Reading a nanobody interface on a RelE/ParE family toxin

The surface this nanobody covers combines a short beta strand near the start of the target chain, the loop leading into it, and side chains from neighboring helices. A strand offers backbone groups for hydrogen bonding, while these helices present mostly nonpolar side chains, along with a lysine and an arginine. The target is a RelE/ParE family toxin from a type II toxin-antitoxin system. Every structure and binding outcome here comes from computation, with no experimental measurement behind it.

Target sequence: MFNLELSPDAFKFLKKSTKEVVSRVMNKIDKLREEPFPSDVKRIVNRKEKIFRVRVGDYRIQYIVDQTKNTIIISQIAKRARAY

Starting nanobody: QLQLVESGGGLVQAGGSLRLSCTASGFLASMGWFRQGPGKEREFVASIIILTGKTYYADSVKGRFTISRDNAKNTLYLQMNSLKSEDTAVYYCAASWSVGRGGYLEESFVKYWGKGTRVTVSS

Structure prediction before any mutation:
């Protein structure tokens, strides 16, 4: 099971979120700590760093996996943009 | 920079109780308490995940100590009941962006420490 680090931005996003959103997002994060590369994972291209992304409902979770420290770093949580 | 200031330490007889406070300029993802007894390495006591309120305790204090928080006052508490001589230590407030494996706050992940407050339990 991986250690978890929340960036300041991710923490602030969750602090202003409803209890239901926090519960759903934290549950997904807990699953990432057991399996950091689930079948629905996507890697964000055009970056030197390997940044991964998963979805929870209308939200995206962006994260980095530091294998040397056995840590998942949640870098951003954002609501998905909608197409017109 | 986050500032953490502990208070509430003192001399207490075995079997007694004491409540420690940690006033913070703000909370991080995990808040917790560590302690360092005479001649010993600093050890984990208790932690709380701020977003969920879930708590974790070292086996040596489980059932006797209760960690809690007041979000409005940015204050972390440690209620210590049924104190024993082995609880004698300097107690440190700790803050981290991380949550460790098994839910404990690992010392290597602590980003900010308080200065500590001394608790002495006499027999």
């Amino acid at each position: 099971m991986f250690n978890l680090e929340l960036s300041p931005d991710a923490f602030k996003f969750l602090k202003k979120s409803t209890k239901e959103v926090v519960s759903r997002v934290m549950n997904k994060i807990d699953k990432l700590r057991e399996e950091p590369f689930p079948s629905d994972v996507k890697r964000i291209v055009n970056r030197k760093e390997k940044i991964f992304r998963v979805r929870v409902g209308d939200y995206r979770i962006q994260y980095i996996v530091d294998q040397t420290k056995n840590t998942i770093i949640i870098s951003q949580i954002a609501k998905r943009a909608r197409a017109y | 920079q986050l500032q953490l200031v502990e208070s509430g330490g003192g001399l207490v007889q075995a079997g007694g109780s004491l409540r420690l406070s940690c006033t913070a300029s703000g909370f991080l993802a995990s808040m917790g308490w560590f302690r360092q007894g005479p001649g010993k390495e600093r050890e984990f006591v208790a932690s709380i995940i701020i977003l969920t309120g879930k708590t974790y305790y070292a086996d040596s204090v489980k059932g006797r100590f209760t960690i809690s928080r007041d979000n409005a006052k940015n204050t972390l508490y440690l209620q210590m009941n049924s104190l024993k001589s082995e609880d004698t230590a300097v107690y440190y407030c700790a803050a981290s962006w991380s949550v460790g494996r098994g839910g404990y706050l690992e010392e290597s992940f602590v980003k900010y420490w308080g200065k500590g407050t001394r608790v002495t339990v006499s027999s």

Residues are numbered sequentially along each chain, not by an antibody scheme. In the starting model, the binder's third variable loop, CDR3, runs along the target strand. Binder W97 and V99 form backbone-to-backbone hydrogen bonds with target L6 and L4, while binder G100, R101 and F109 meet target R33, M1 and N3. On the helical side, binder A29, L51 and W97 gather around target F11.

Each variant carries one or more swaps in the binder and is compared with the incumbent, the best design up to that point.

V99I is predicted to improve binding. Valine at this CDR3 position pairs its backbone with target L4, rests against the same residue and makes a backbone hydrogen bond to target R33. Isoleucine keeps all of this, so the contacts alone do not explain the gain. It may be that the extra carbon fills the space beside the leucine better, while the branched side chain still suits an extended backbone. This variant becomes the incumbent.

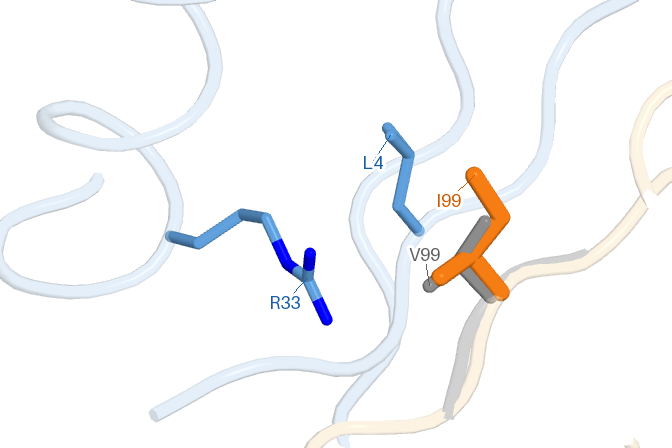
V99I beside target L4 and R33, with the old side chain in gray, the new one in orange and target residues in blue. These views use one predicted model apiece and draw its polar contacts as dashes; the text counts only contacts that most of the models share.

W97F leaves predicted binding about the same. Tryptophan lies against target P8 and F11 while its backbone bonds to target L6. Phenylalanine retains the bond and the proline contact but no longer leans on F11. A smaller nonpolar ring appears to be enough here, though it brings no advantage, and the incumbent keeps W97.

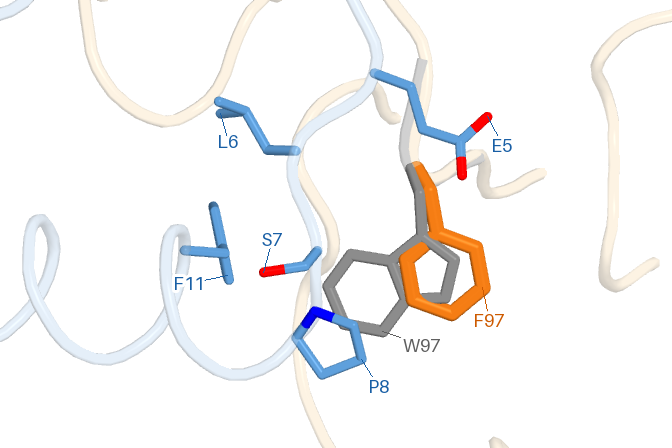
W97F with the target stretch from E5 to P8, and F11.

With W97I, the modelled interaction gets much weaker. Where tryptophan engages target L6, P8 and F11, the isoleucine variant cannot be placed reliably on the target at all. Set beside the phenylalanine result, this suggests that being hydrophobic is not sufficient, and that a flat ring fits against the proline in a way a branched chain cannot.

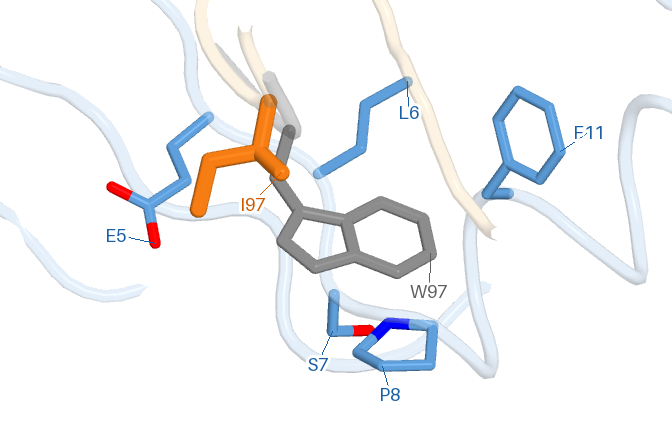
W97I near target L6, P8 and F11.

A29Y+L51W is computed to be strongly unfavorable. In the incumbent, A29 in CDR1 touches target F11, and L51 in CDR2 sits against target F11, L14 and K15. With both enlarged, the model finds no dependable arrangement for the complex. Two bulky rings may crowd the helix, but neither swap can be singled out.

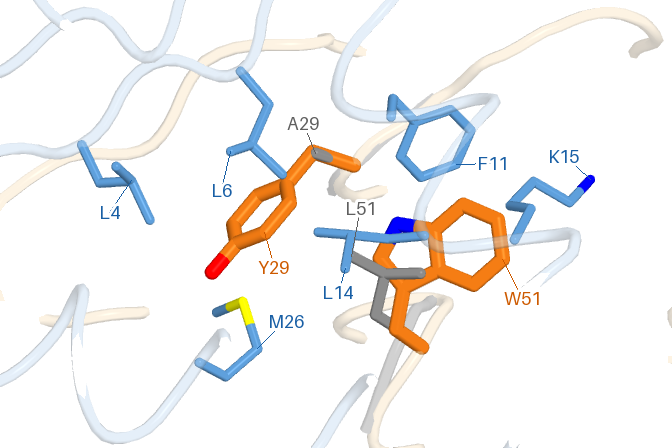
A29Y+L51W laid onto the earlier design's pose, around target F11, L14 and K15.

E106R+F109L is predicted to weaken binding. Binder position 106 only grazes target N3, whether it carries a negative or a positive charge. Binder F109 rests against that asparagine, and leucine hardly reaches it. Losing the broad ring face is the visible change, although the charge reversal could also contribute.

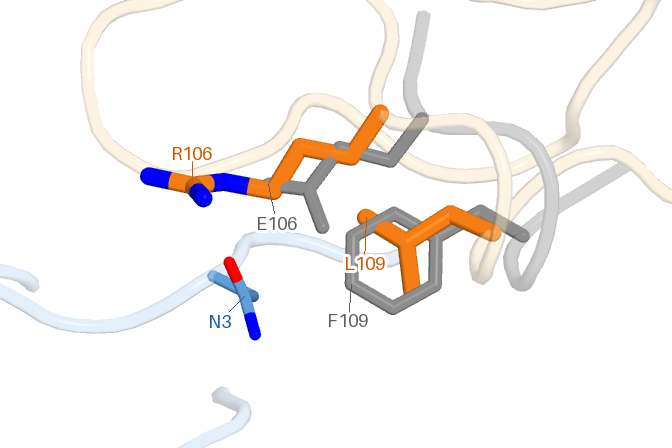
E106R+F109L next to target N3.

For L28A+W97R, predicted binding is weaker. Binder L28 has only a glancing contact with target F11, whereas W97 spans the strand and the helix. The variant has no trustworthy binding geometry from which to read new contacts. A flexible, charged arginine seems a poor match for target P8 and F11, but trimming L28 may share the blame.

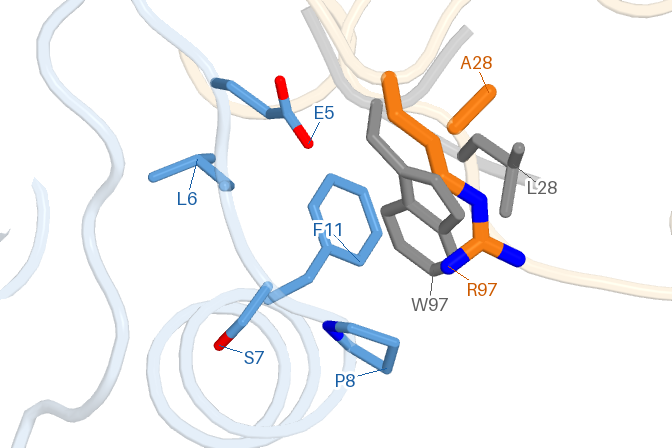
L28A+W97R with target L6, P8 and F11.

I50V+I99V is predicted to impair binding. Each swap removes one carbon, and neither changes partners: binder position 50 still touches target F11, and position 99 keeps its links to target L4 and R33. The second swap undoes V99I, which could account for the loss and leaves the effect of I50V unresolved. Both isoleucines stay.

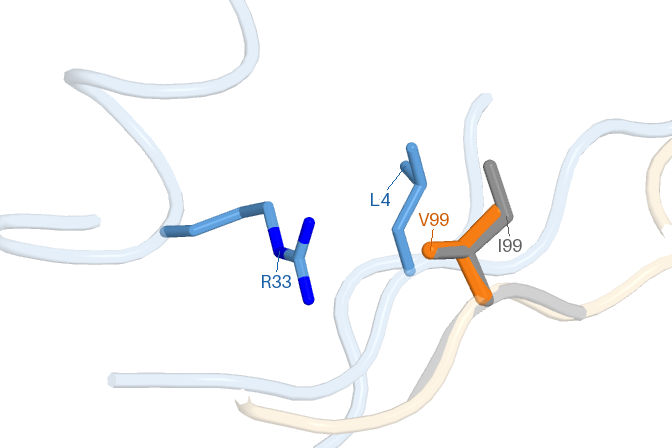
The I99V swap between target L4 and R33.

R101Y makes the modelled interaction weaker. Arginine at this CDR3 position lies against target M1 and forms a backbone hydrogen bond to target N3, and tyrosine does the same. The contacts give no reason for the difference. Perhaps a rigid ring adapts less easily to the end of the target chain.

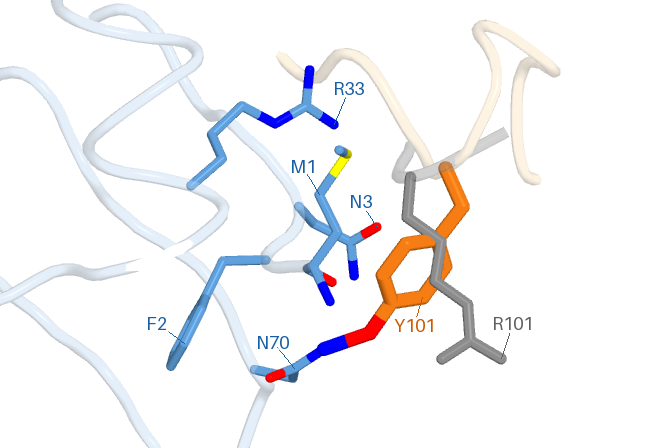
R101Y among target M1, F2, N3 and R33.

A29L+R101S is predicted to strengthen binding. Alanine at binder position 29 reaches only target F11, while leucine also reaches target L6, bridging nonpolar side chains on the helix and the strand. Serine preserves arginine's contacts with target M1 and N3, so these do not require a long, charged side chain.

The neighbors gain too: binder S98 now meets target E5, and binder I99 settles against target R33. Leucine's added reach is an appealing explanation, but the swaps arrive together and the credit cannot be divided. Both join V99I in the new incumbent.

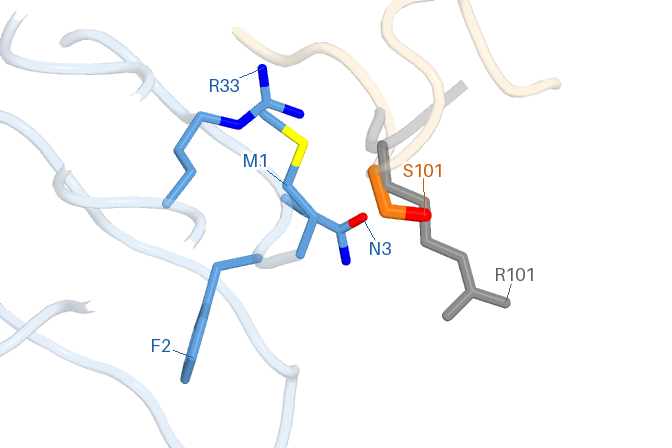
The R101S swap among target M1, F2, N3 and R33.

With L29Y+L51Y, predicted binding is far weaker. The two binder leucines together cover target L6, F11, L14 and K15, and replacing them with tyrosines leaves the nanobody without a well-defined placement. As with A29Y+L51W, the likely lesson is that this patch cannot accommodate large aromatics at both positions at once.

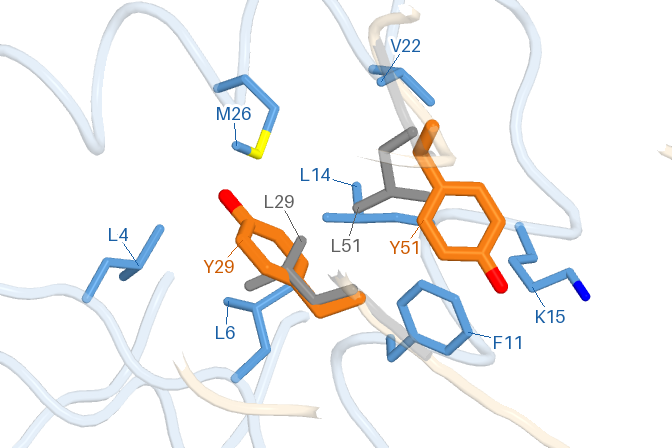
L29Y+L51Y laid onto the earlier design's pose, around target L6, F11, L14 and K15.

G103Q is computed to be unfavorable. The binder's glycine sits at the edge of the interface, just brushing target R33. Glutamine adds only a faint contact with target M1, and binder I99 stops resting against R33. A side chain here may nudge CDR3 out of position without offering much in return.

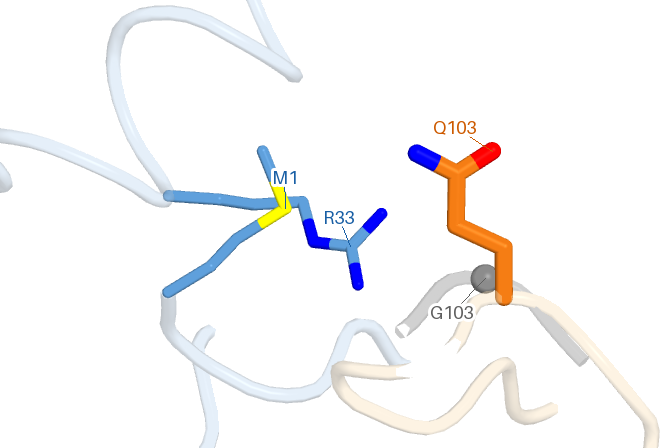
G103Q beside target M1 and R33.

L28P is predicted to impair binding severely. The binder's leucine scarcely meets target F11, yet the proline variant yields no reliable complex. So small a contact is unlikely to explain so large a loss. Proline restricts the backbone and removes its amide hydrogen, which could distort CDR1 right beside L29.

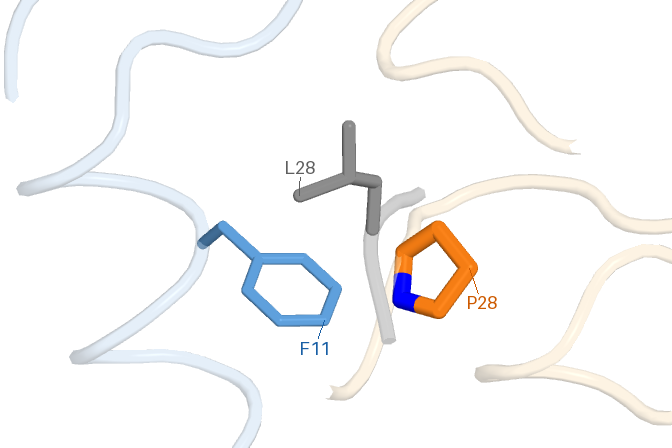
L28P near target F11.

G103T makes the modelled interaction much weaker. Glycine has little direct contact to lose, only its light touch on target R33, but with threonine the binder's placement becomes uncertain. Together with G103Q, this suggests that the loop needs glycine's small size or backbone freedom. Threonine branches close to the backbone and may be especially hard to fit.

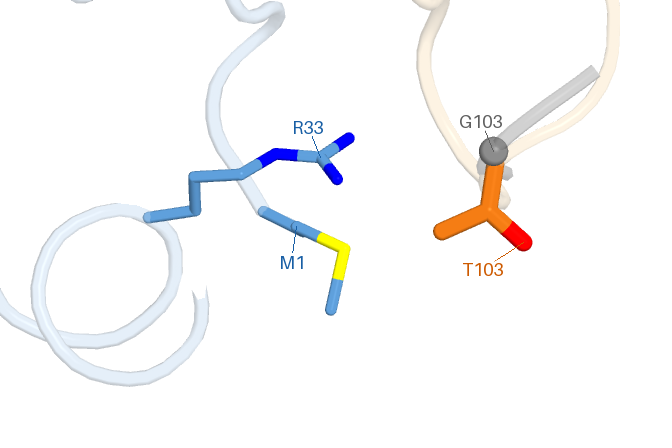
G103T with target M1 and R33.

L29M+W97Y is predicted to weaken binding greatly. Methionine keeps leucine's contacts with target L6 and F11. Tyrosine, however, loses tryptophan's backbone bond to target L6 and its hold on P8 and F11, and merely skims the strand from L4 to L6. The packing of binder S98 against target E5 and of binder I99 against target R33 also disappears.

The damage centers on CDR3, which points toward W97Y without isolating it. Since phenylalanine is tolerated there, tyrosine's polar hydroxyl is a plausible culprit.

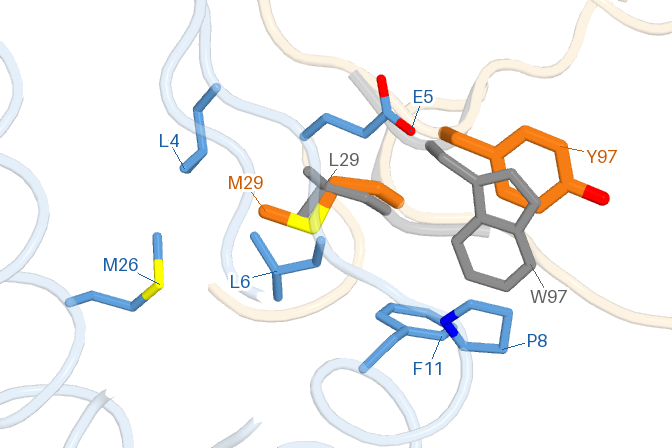
L29M+W97Y around target L4, E5, L6, P8 and F11.

For L28G, predicted binding is weaker. Binder position 28 remains marginal to target F11, but other contacts shift: binder I50 comes against F11, and binder I99 loses its packing with target R33. Glycine may loosen CDR1 where proline constrains it, and both results fit a role for L28 in supporting the loop's shape.

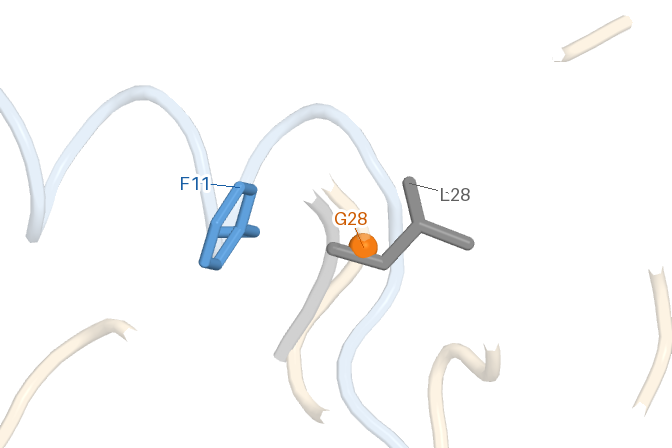
L28G next to target F11.

G100S is computed to be favorable. Glycine and serine both make a backbone hydrogen bond to target R33, and no new contact accounts for the gain. Serine is less flexible and may help hold this stretch of CDR3 in its bound shape. The contrast with binder G103 suggests that glycines in the same loop can serve quite different purposes. G100S is carried forward in the incumbent.

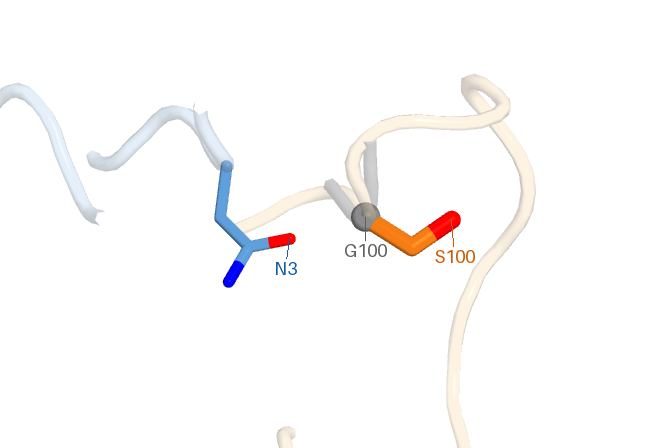
G100S near target N3.

K54N leaves the modelled interaction essentially unchanged. Neither lysine nor asparagine at this CDR2 position keeps a consistent contact with the target, so the charge seems to matter little. Binder I50 picks up a contact with target F11, with no evident benefit. The incumbent retains K54.

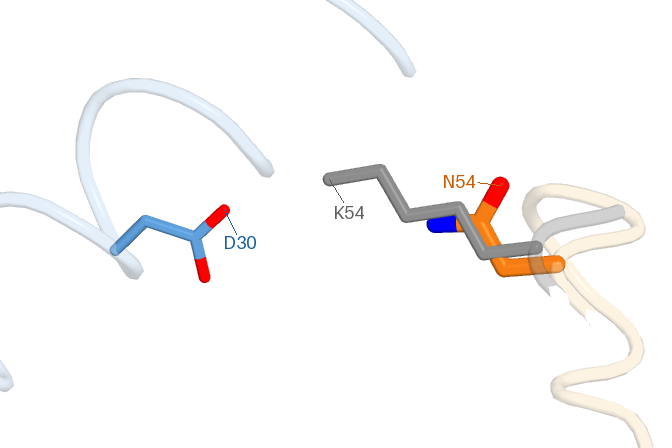
K54N with target D30.

L29S+S101I is predicted to impair binding. Serine at binder position 29 still touches target F11 but falls short of L6. Isoleucine at 101 spreads across target M1, F2 and N3 and keeps the backbone bond to N3, but loses the one that S101 makes to target R33. Elsewhere, binder I50 gains target F11, while binder T52 parts from target M26 and binder S98 from target E5.

Extra contact at the end of the target chain apparently does not make up for these losses, though either swap could be responsible.

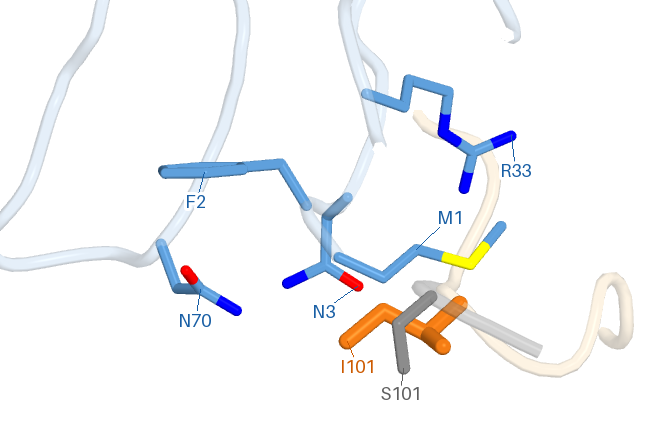
The S101I swap among target M1, F2, N3 and R33.

With F27I+F109S, the modelled interaction gets far weaker. Binder F27 lies at the fringe of target F11, and binder F109 rests on target N3. Without the two rings, the model cannot settle on a convincing complex. These phenylalanines may support the binder's own loops as well as meeting the target, but their separate contributions are unknown.

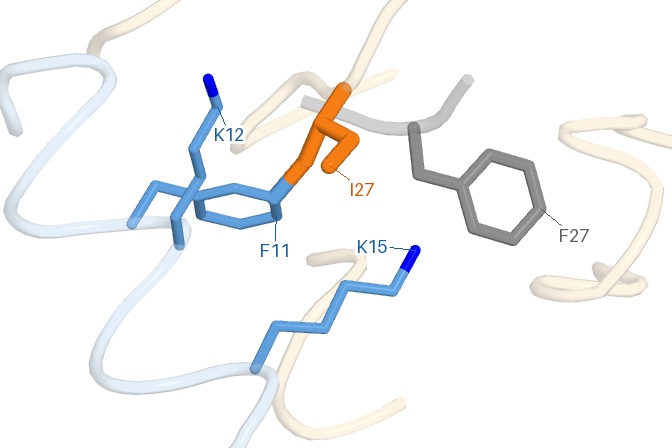
The F27I swap near target F11, K12 and K15.

The best design overall is A29L+V99I+G100S+R101S. Its predicted binding is much stronger than that of the starting nanobody, and its interface is modelled with confidence.

Final nanobody: QLQLVESGGGLVQAGGSLRLSCTASGFLLSMGWFRQGPGKEREFVASIIILTGKTYYADSVKGRFTISRDNAKNTLYLQMNSLKSEDTAVYYCAASWSISSGGYLEESFVKYWGKGTRVTVSS

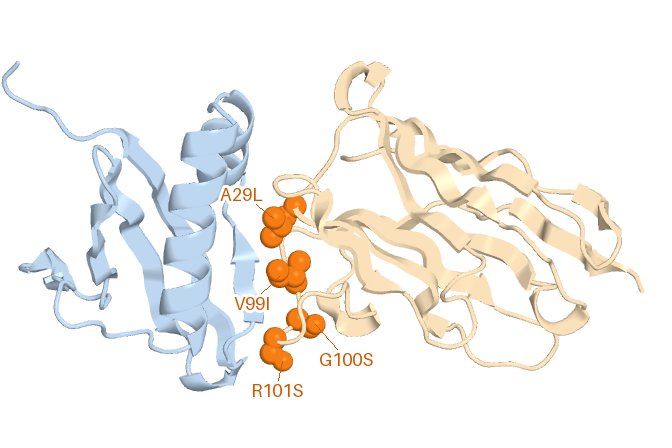
The whole final complex, with the target in pale blue, the binder in pale orange and the side chains that differ from the start as orange spheres.

Along the target strand, the predictions favor a CDR3 that pairs backbone to backbone, with binder position 97 facing target L6 and position 99 facing target L4. Position 97 does best with tryptophan or phenylalanine against target P8, and position 99 prefers isoleucine to valine. Serines suit 100 and 101, where backbone hydrogen bonds reach target R33 and N3, although S101 is favored only as part of a pair of swaps. Binder S98 and F109 complete this side against target E5 and N3.

Around target F11, the predictions favor medium-sized nonpolar side chains. Leucine at binder position 29 bridges to target L6, and leucine at 51 extends to target L14 and K15, with binder T52 meeting target M26 nearby.

They argue against large aromatics at both 29 and 51, isoleucine at 97 and tyrosine at 101. Paired swaps also cast doubt on arginine or tyrosine at 97, and on removing the rings at 27 and 109. Binder L28 and G103 are best kept as well: they hardly meet the target, yet every variant that replaces either is predicted to bind more weakly.